The target is Mediator of RNA polymerase II transcription subunit 31, from Eumetazoa: MDTSDDAGNRLRFQLELEFVQCLANPNYLNFLAQRGYFKDKAFVNYLKYLLYWKEPDYAKYLKYPQCLHMLELLQYEHFRKELVNAQCAKFIDEQQILHWQHYSRKRMRLQQALAEQQQQQPQQNSSNASSAGK

The starting design is an 87-residue minibinder: MLKLTEKEFKQLDKAFNFFRERGEEGPSFFNFLEKRYGVKSFEEFYKKDKVPEPEIRLILLFYLQKNPDDKEFIEVARSILRKIRSQ

Folding the sequences together gives this model.
Amino acid sequence: MDTSDDAGNRLRFQLELEFVQCLANPNYLNFLAQRGYFKDKAFVNYLKYLLYWKEPDYAKYLKYPQCLHMLELLQYEHFRKELVNAQCAKFIDEQQILHWQHYSRKRMRLQQALAEQQQQQPQQNSSNASSAGK
Amino acid sequence: MLKLTEKEFKQLDKAFNFFRERGEEGPSFFNFLEKRYGVKSFEEFYKKDKVPEPEIRLILLFYLQKNPDDKEFIEVARSILRKIRSQ
């Protein structure tokens, strides 16, 4: 039986699906940044709420799964601030997602280092940097 | 540019004011739009000819999250989306 609650929830789901996938578009991210949406705490909290789209039951509907990677990056204030700059959108557009992954790792290491101020033991960092690979 | 019927305009105005009136319990970006553009209603926002399609989609989305049983709004939202998709 189709009720008004079901109709409204189906429409809301469709709108949300479209919004989440728009996050894969760097020009749309730049639009959001330039309009100041990332400065609104409630909007940022909504972006955190959208992380549920990572669950398989929801992720299966995504045509552009890279939107989930963008959504994860949007949880970082530094990334949100960088999106105001149109060059950041071009950077992402040139398949520089790997560079943002590298940046995310650096940020995680800095956060981990700050948390470990009492016991500063650098670990396994030199193994990657000195690899004369095959 | 979207041409809104009077009914569509009134429903979007209702949605805009819904979040202004609720304050901190929902997304406050409608309050942000007021602060950024200096408008106190959707009518003022619309008259500035600065309501882009993406912001209309966000208004529809956030209102329906809180009011999924508003039958009148649902009918209007479908009409607005049809216009957006036909551009």
């Amino acid at each position: 039986m189709d009720t008004s609650d079901d109709a409204g929830n189906r429409l809301r789901f469709q709108l949300e699906l479209e919004f989440v996938q728009c996050l894969a578009n760097p020009n749309y991210l730049n639009f959001l940044a330039q309009r100041g949406y990332f400065k609104d705490k409630a909007f940022v909290n909504y972006l955190k709420y959208l992380l549920y789209w990572k669950e398989p039951d929801y992720a299966k509907y995504l045509k552009y799964p890279q939107c989930l990677h963008m959504l994860e990056l949007l949880q970082y204030e530094h990334f949100r601030k960088e999106l105001v700059n149109a060059q950041c959108a071009k950077f992402i557009d040139e398949q520089q997602i790997l560079h943002w992954q590298h940046y995310s790792r650096k940020r995680m290491r800095l956060q981990q280092a700050l948390a470990e101020q009492q016991q500063q033991q650098p670990q396994q960092n030199s193994s990657n940097a000195s690899s004369a690979g095959k | 540019m979207l041409k809104l019927t009077e009914k569509e305009f009134k429903q979007l105005d209702k949605a805009f004011n819904f979040f202004r009136e609720r304050g901190e319990e929902g997304p406050s970006f409608f309050n942000f739009l007021e602060k950024r553009y200096g408008v106190k209603s959707f009518e003022e926002f619309y008259k500035k000819d600065k309501v882009p399609e993406p912001e209309i989609r966000l208004i529809l989305l956030f209102y329906l999250q809180k009011n999924p049983d508003d039958k009148e709004f649902i009918e209007v939202a479908r009409s607005i989306l049809r216009k957006i998709r036909s551009q």

The site is largely helical. The target's L11, L15, F19, Y28, F31, Y37, F43 and Y46 offer a hydrophobic surface, bordered by charged residues such as R12, E18, R35 and D40. The binder meets it mainly with helices 2, 4 and 5. Every structure and every effect on binding described here comes from computation, not measurement.

## Position 62

The binder's F62, in helix 4, rests against the target's F43 and Y46. What does F62L do?

Prediction: The substitution is harmless, scoring about level with the start, which remains the best design so far. Leucine reaches the same target rings, so the contact does not seem to require an aromatic side chain.

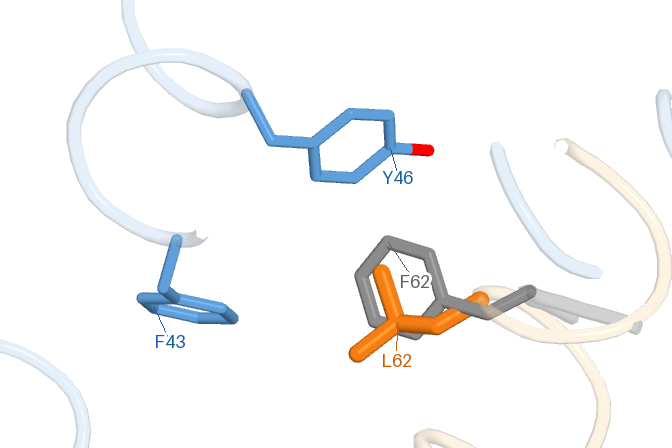
F62L beside the target's F43 and Y46, with the old side chain gray, the new one orange and target residues blue. In every panel, a dashed line is a polar contact in that particular model; the text goes by what most predictions agree on, which may be fewer bonds.

## Positions 29, 55, 58 and 85

How does the variant F29Y/E55W/L58K/R85G fare?

Prediction: It is very harmful, and the model finds no reliable placement for the binder. It removes the binder's salt bridges from E55 to the target's R35 and from R85 to the target's E18. It also puts a charge where L58 touched the target's F19 and Y37. Any of these could matter.

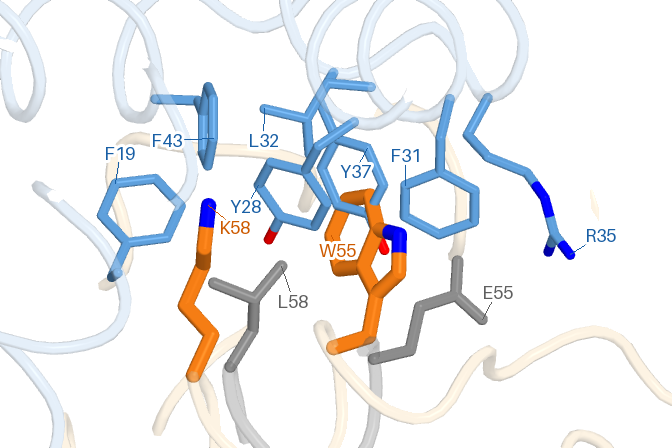
L58K and E55W, laid onto the earlier pose, near the target's F19, R35 and Y37.

## Isoleucine at 62

What about F62I, an isomer of the leucine tried earlier?

Prediction: It strongly destabilizes the complex, leaving no dependable pose. Hydrophobicity alone is apparently not enough. Isoleucine branches close to the backbone, which may keep it from fitting against the target's F43 and Y46 as leucine does.

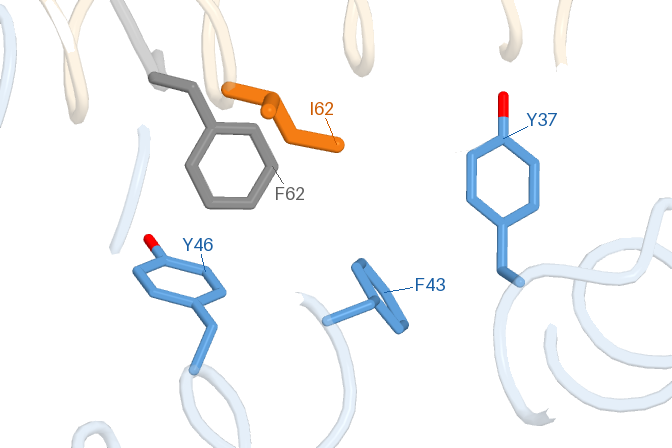
F62I with the target's Y37, F43 and Y46.

## Positions 28, 36, 61 and 74

What follows from S28G/R36L/L61R/I74E?

Prediction: The variant scores far below the start, and its position on the target is uncertain. The binder's L61 lay among the target's L15, E16, F19 and Y46, a mostly nonpolar pocket that may resist arginine. But the binder also changes S28, which hydrogen-bonded to the target's D40, and I74, which touched G8, so the cause is unresolved.

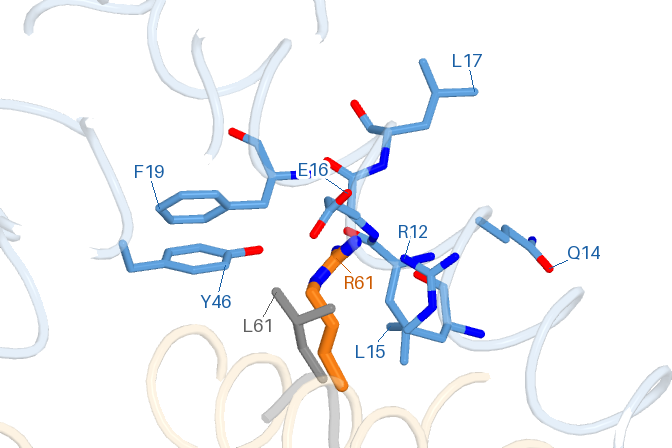
L61R, laid onto the earlier pose, among the target's L15, E16, F19 and Y46.

## Along helix 4

How does helix 4 take P54I/L58I/L64E/Q65Y?

Prediction: The combination is very harmful, with no clear binding arrangement. In the start, these binder positions line the target from Y28 and F31 to L11 and R12. L64E places an acid at a hydrophobic contact with the target's L11, a plausible cost, though nothing here separates it from the other changes.

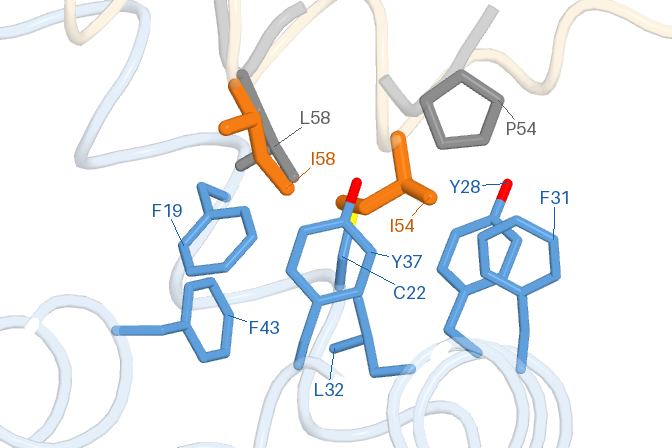
P54I and L58I near the target's F19, Y28, F31 and Y37.

## Tyrosine at 62

F62Y adds only a hydroxyl group. Does that matter?

Prediction: The variant scores far below the start. Tyrosine still touches the target's Y46 but loses F43. Perhaps the polar tip finds no partner in this hydrophobic spot and displaces the ring.

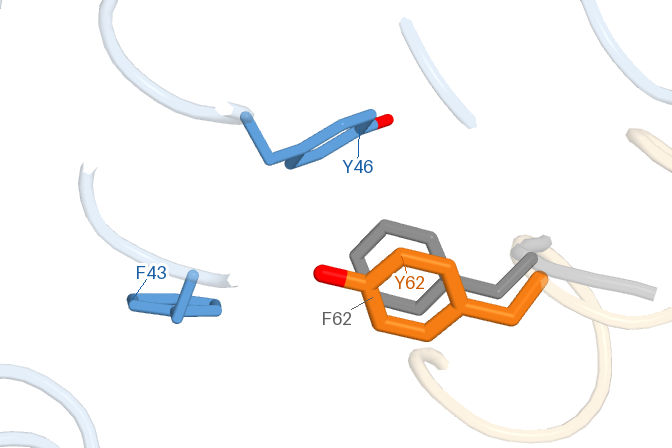
F62Y beside the target's F43 and Y46.

## Positions 36, 55, 74 and 85

What is the effect of R36L/E55F/I74E/R85L?

Prediction: It greatly destabilizes the complex, and no trustworthy pose emerges. Hydrophobic residues replace the binder's charged partners for the target's R35 and E18, while an acid replaces the isoleucine against the target's G8. These reversals of polarity may be to blame, singly or together.

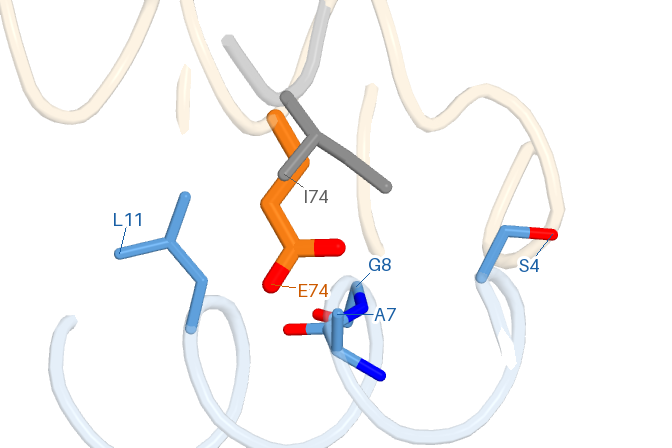
I74E, laid onto the earlier pose, near the target's A7, G8 and L11.

## Tryptophan at 62

Is there room for F62W?

Prediction: It is harmless, but brings no clear gain and is not kept. Tryptophan touches both F43 and Y46 on the target, so size alone does not explain this position. The tolerated residues so far, phenylalanine, leucine and tryptophan, all reach both rings.

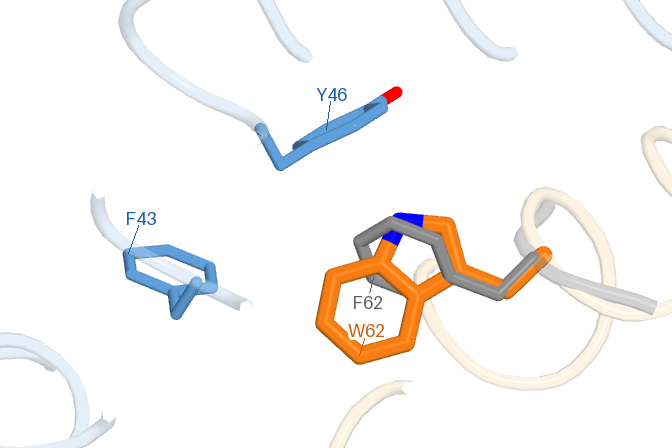
F62W with the target's F43 and Y46.

## Positions 36, 58, 61 and 81

What happens with R36E/L58F/L61F/L81F?

Prediction: The variant falls far below the start and cannot be placed with confidence. The binder's leucines fitted against the target's L11, L15 and F19, and larger rings may crowd that surface. The charge reversal beside the target's R35 cannot be judged separately.

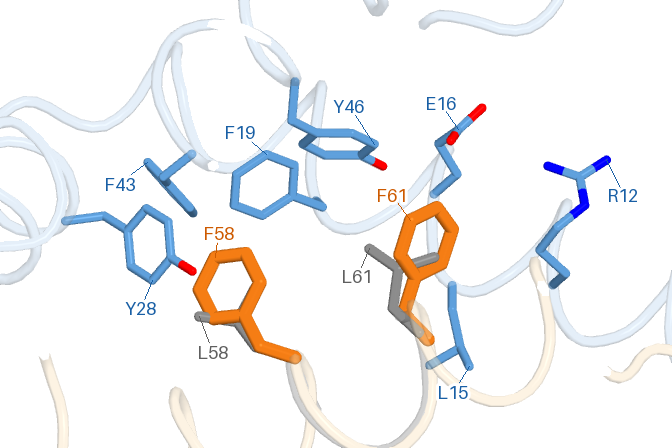
L61F and L58F, laid onto the earlier pose, near the target's L15, F19 and Y46.

## Positions 32, 54, 55 and 65

Where does F32Y/P54I/E55Y/Q65E land?

Prediction: It lands far below the start, without a settled pose. The binder's F32 lay against the target's R35 and G36, and its E55 paired with R35. Tyrosine at 55 cannot form that salt bridge, which is one possible reason among several.

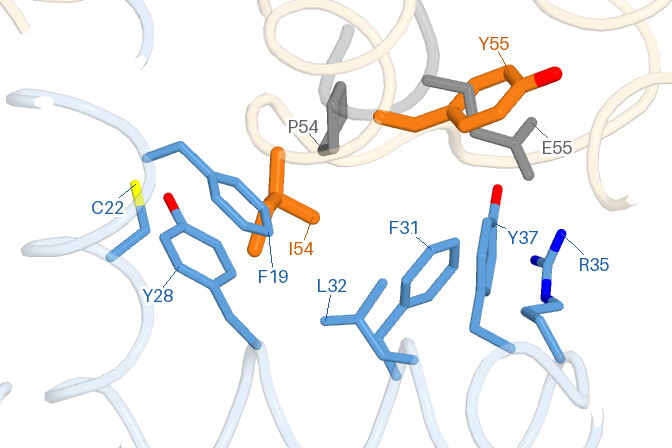
P54I and E55Y near the target's Y28, F31, R35 and Y37.

## Position 78

The binder's R78, in helix 5, sits near another positive charge, the target's R10. What does R78Y do?

Prediction: It is harmful. Tyrosine removes the like-charge pairing and packs against the target's L11, both of which look favorable, so the contacts do not explain the decline.

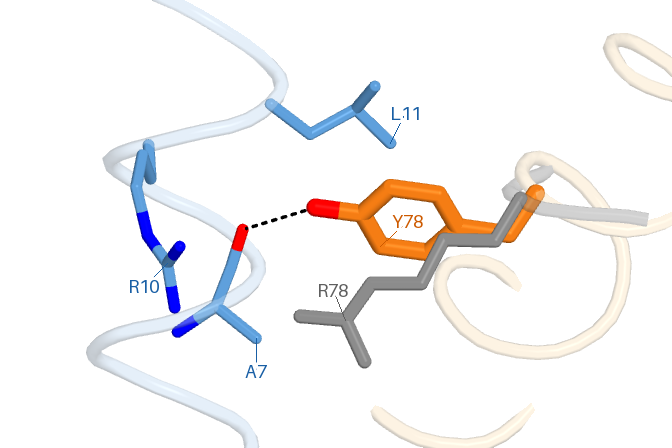
R78Y with the target's A7, R10 and L11.

## Position 71

How does K71Y, also in helix 5, compare with the start?

Prediction: It is very harmful. The binder's lysine touched the target's S4, whereas tyrosine makes no consistent contact with the target. So small a loss hardly accounts for so large an effect.

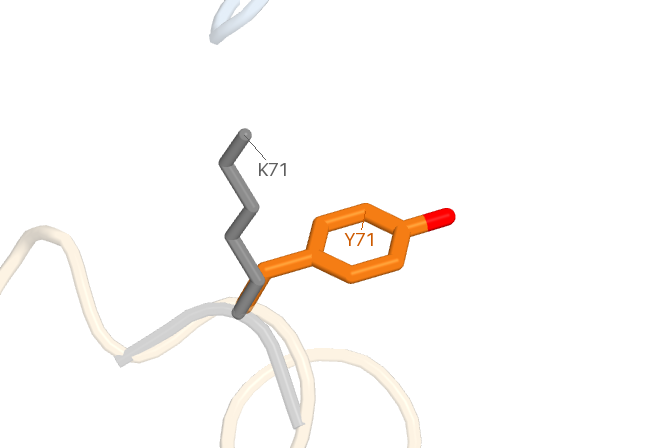
K71Y, with the old binder laid onto the new pose and no target residue close enough to draw.

## Positions 26, 36, 61 and 65

What comes of G26F/R36T/L61F/Q65W?

Prediction: The complex is strongly destabilized, and its geometry becomes uncertain. The binder's G26, in a loop, only grazed the target's A42, while L61 and Q65 both met Y46. Added bulk could obstruct either spot, and losing glycine could strain the loop.

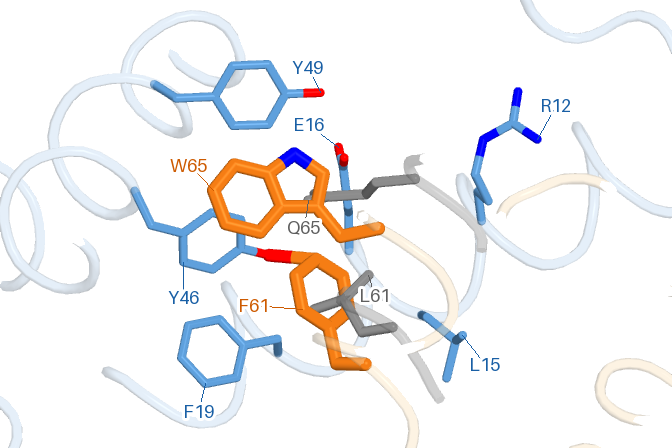
L61F and Q65W near the target's R12, L15, F19 and Y46.

## Position 85

What does R85L do alone, near the end of helix 5?

Prediction: It scores far below the start. Leucine still touches the target's E18 but cannot form arginine's salt bridge, and added packing between the binder's Y37 and the target's R35 does not compensate. The charge pair appears important, and its loss may have contributed to the earlier results with R85G and R85L.

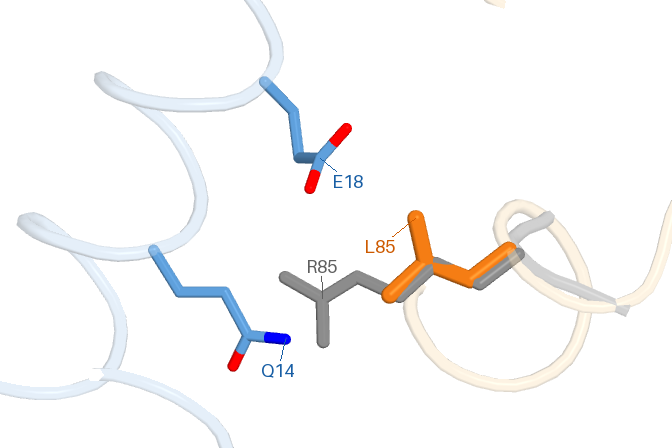
R85L near the target's Q14 and E18, with the old binder laid onto the new pose.

## Positions 54, 55, 64 and 78

How does P54K/E55N/L64I/R78H perform?

Prediction: It is very harmful, yielding no convincing pose. Lysine brings a charge to where the binder's P54 met the target's Y28 and F31, and asparagine removes the charge facing the target's R35. Both are plausible costs, but neither is isolated.

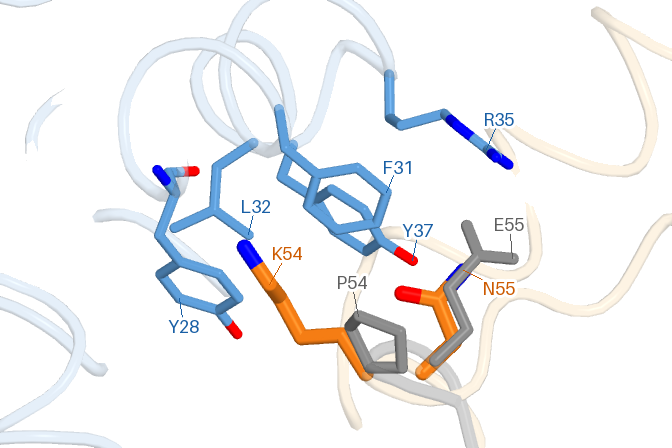
E55N and P54K, laid onto the earlier pose, near the target's Y28, F31 and R35.

## Positions 36, 55, 60 and 71

And R36A/E55K/L60F/K71D?

Prediction: This variant greatly destabilizes the complex, leaving the binder's placement in doubt. Lysine at 55 would face the target's R35 with a like charge. The binder also alters its contacts with the target's S4 and, marginally, L15, so repulsion is only one candidate.

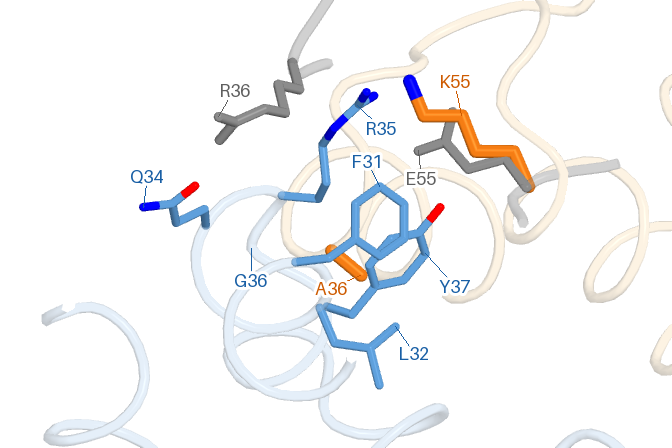
E55K and R36A, laid onto the earlier pose, around the target's R35, G36 and Y37.

## Position 55

What is the effect of E55R by itself?

Prediction: It is very harmful, and no reliable pose remains. The binder's glutamate formed a salt bridge with the target's R35 and accepted a hydrogen bond from the target's Y37. Arginine suits neither role. Every replacement tried here so far has removed the negative charge, which suggests that this spot wants an acid.

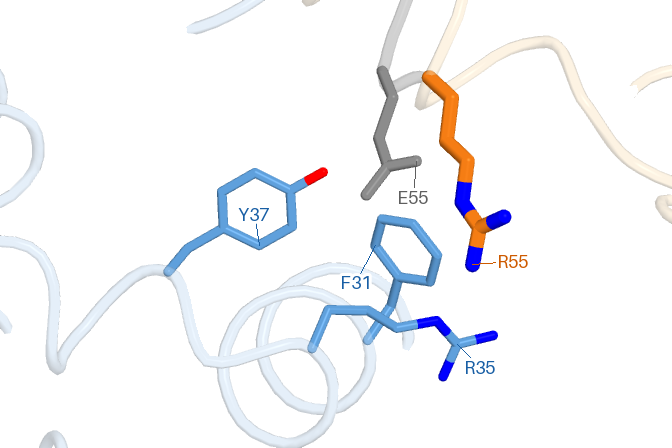
E55R with the target's F31, R35 and Y37.

## Position 54

What does P54I do alone, at the beginning of helix 4?

Prediction: It is helpful, and the variant becomes the best design so far. Proline touched the target's Y28 and F31. Isoleucine keeps those contacts and extends to F19 and L32, probably filling the hydrophobic patch better. The binder's Y37 also gains packing against the target's R35.

P54I appeared earlier in combinations that scored far below the start, where its companions evidently masked the benefit.

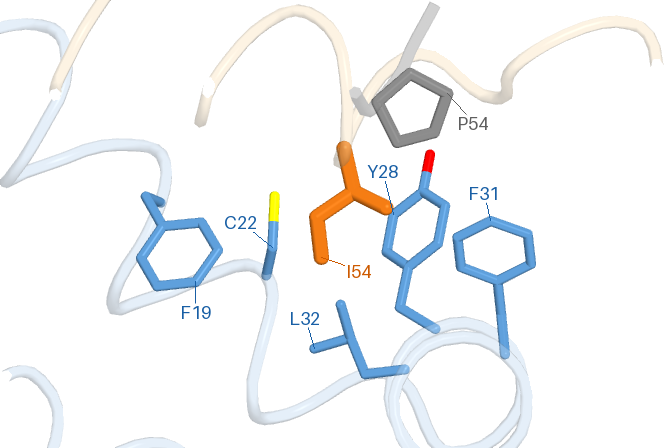
P54I among the target's F19, Y28, F31 and L32.

## Positions 51, 55, 61 and 65

With I54 carried forward, what does V51N/E55D/L61I/Q65R do?

Prediction: It further stabilizes the complex, and all four substitutions are kept. The binder's D55 preserves the salt bridge to the target's R35 and the hydrogen bond to its Y37, consistent with the need for an acid. I61 meets the same target residues as leucine did. R65 lies against the target's R12 and Y46, where glutamine in the P54I design reached only R12. N51, in a loop, just brushes the target's F31 and R35.

Some packing is lost, between the binder's Y37, P52 and I54 and the target's R35, F31 and F19, respectively. No single substitution can be credited with the net gain.

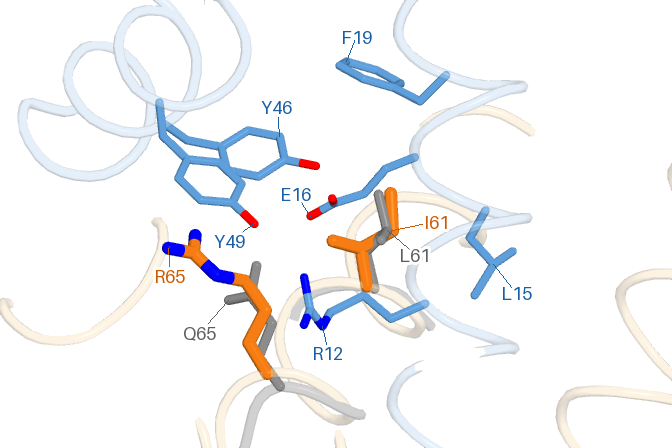
L61I and Q65R near the target's R12, L15, F19 and Y46.

## The best design overall

The best design carries V51N/P54I/E55D/L61I/Q65R. It scores far above the start, and its interface is predicted with confidence.

Its sequence is: MLKLTEKEFKQLDKAFNFFRERGEEGPSFFNFLEKRYGVKSFEEFYKKDKNPEIDIRLILIFYLRKNPDDKEFIEVARSILRKIRSQ

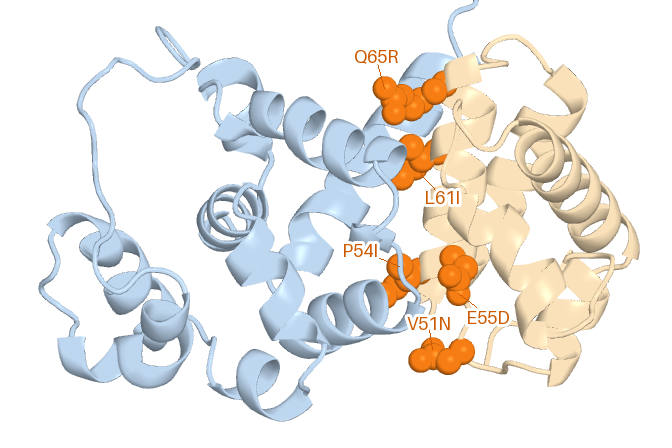
The whole final complex, with the target pale blue, the binder pale orange and side chains that differ from the start as orange spheres.

## What this target wants

The predictions favor a hydrophobic face on the binder's helix 4, flanked by charge pairs. Isoleucine is preferred to proline at 54, against the target's Y28 and F31. The best design has aliphatic residues at 58, 61 and 64, along the target's F19, L15 and L11. Charges or rings there were tried only in combinations, all of which scored poorly. Position 62 accepts phenylalanine, leucine or tryptophan beside the target's Y46, but not isoleucine or tyrosine.

The predictions also favor an acid at binder position 55, facing the target's R35 and Y37, and arginine at 85, facing E18. The binder's D49 and R57 form further salt bridges to R35 and E18, though neither was tested. Arginine at 65 fits against the target's R12 and Y46, but its separate value is unknown.

The changes predicted to be worth avoiding are a positive charge at 55, leucine in place of the salt bridge at 85, and tyrosine at 71 or 78.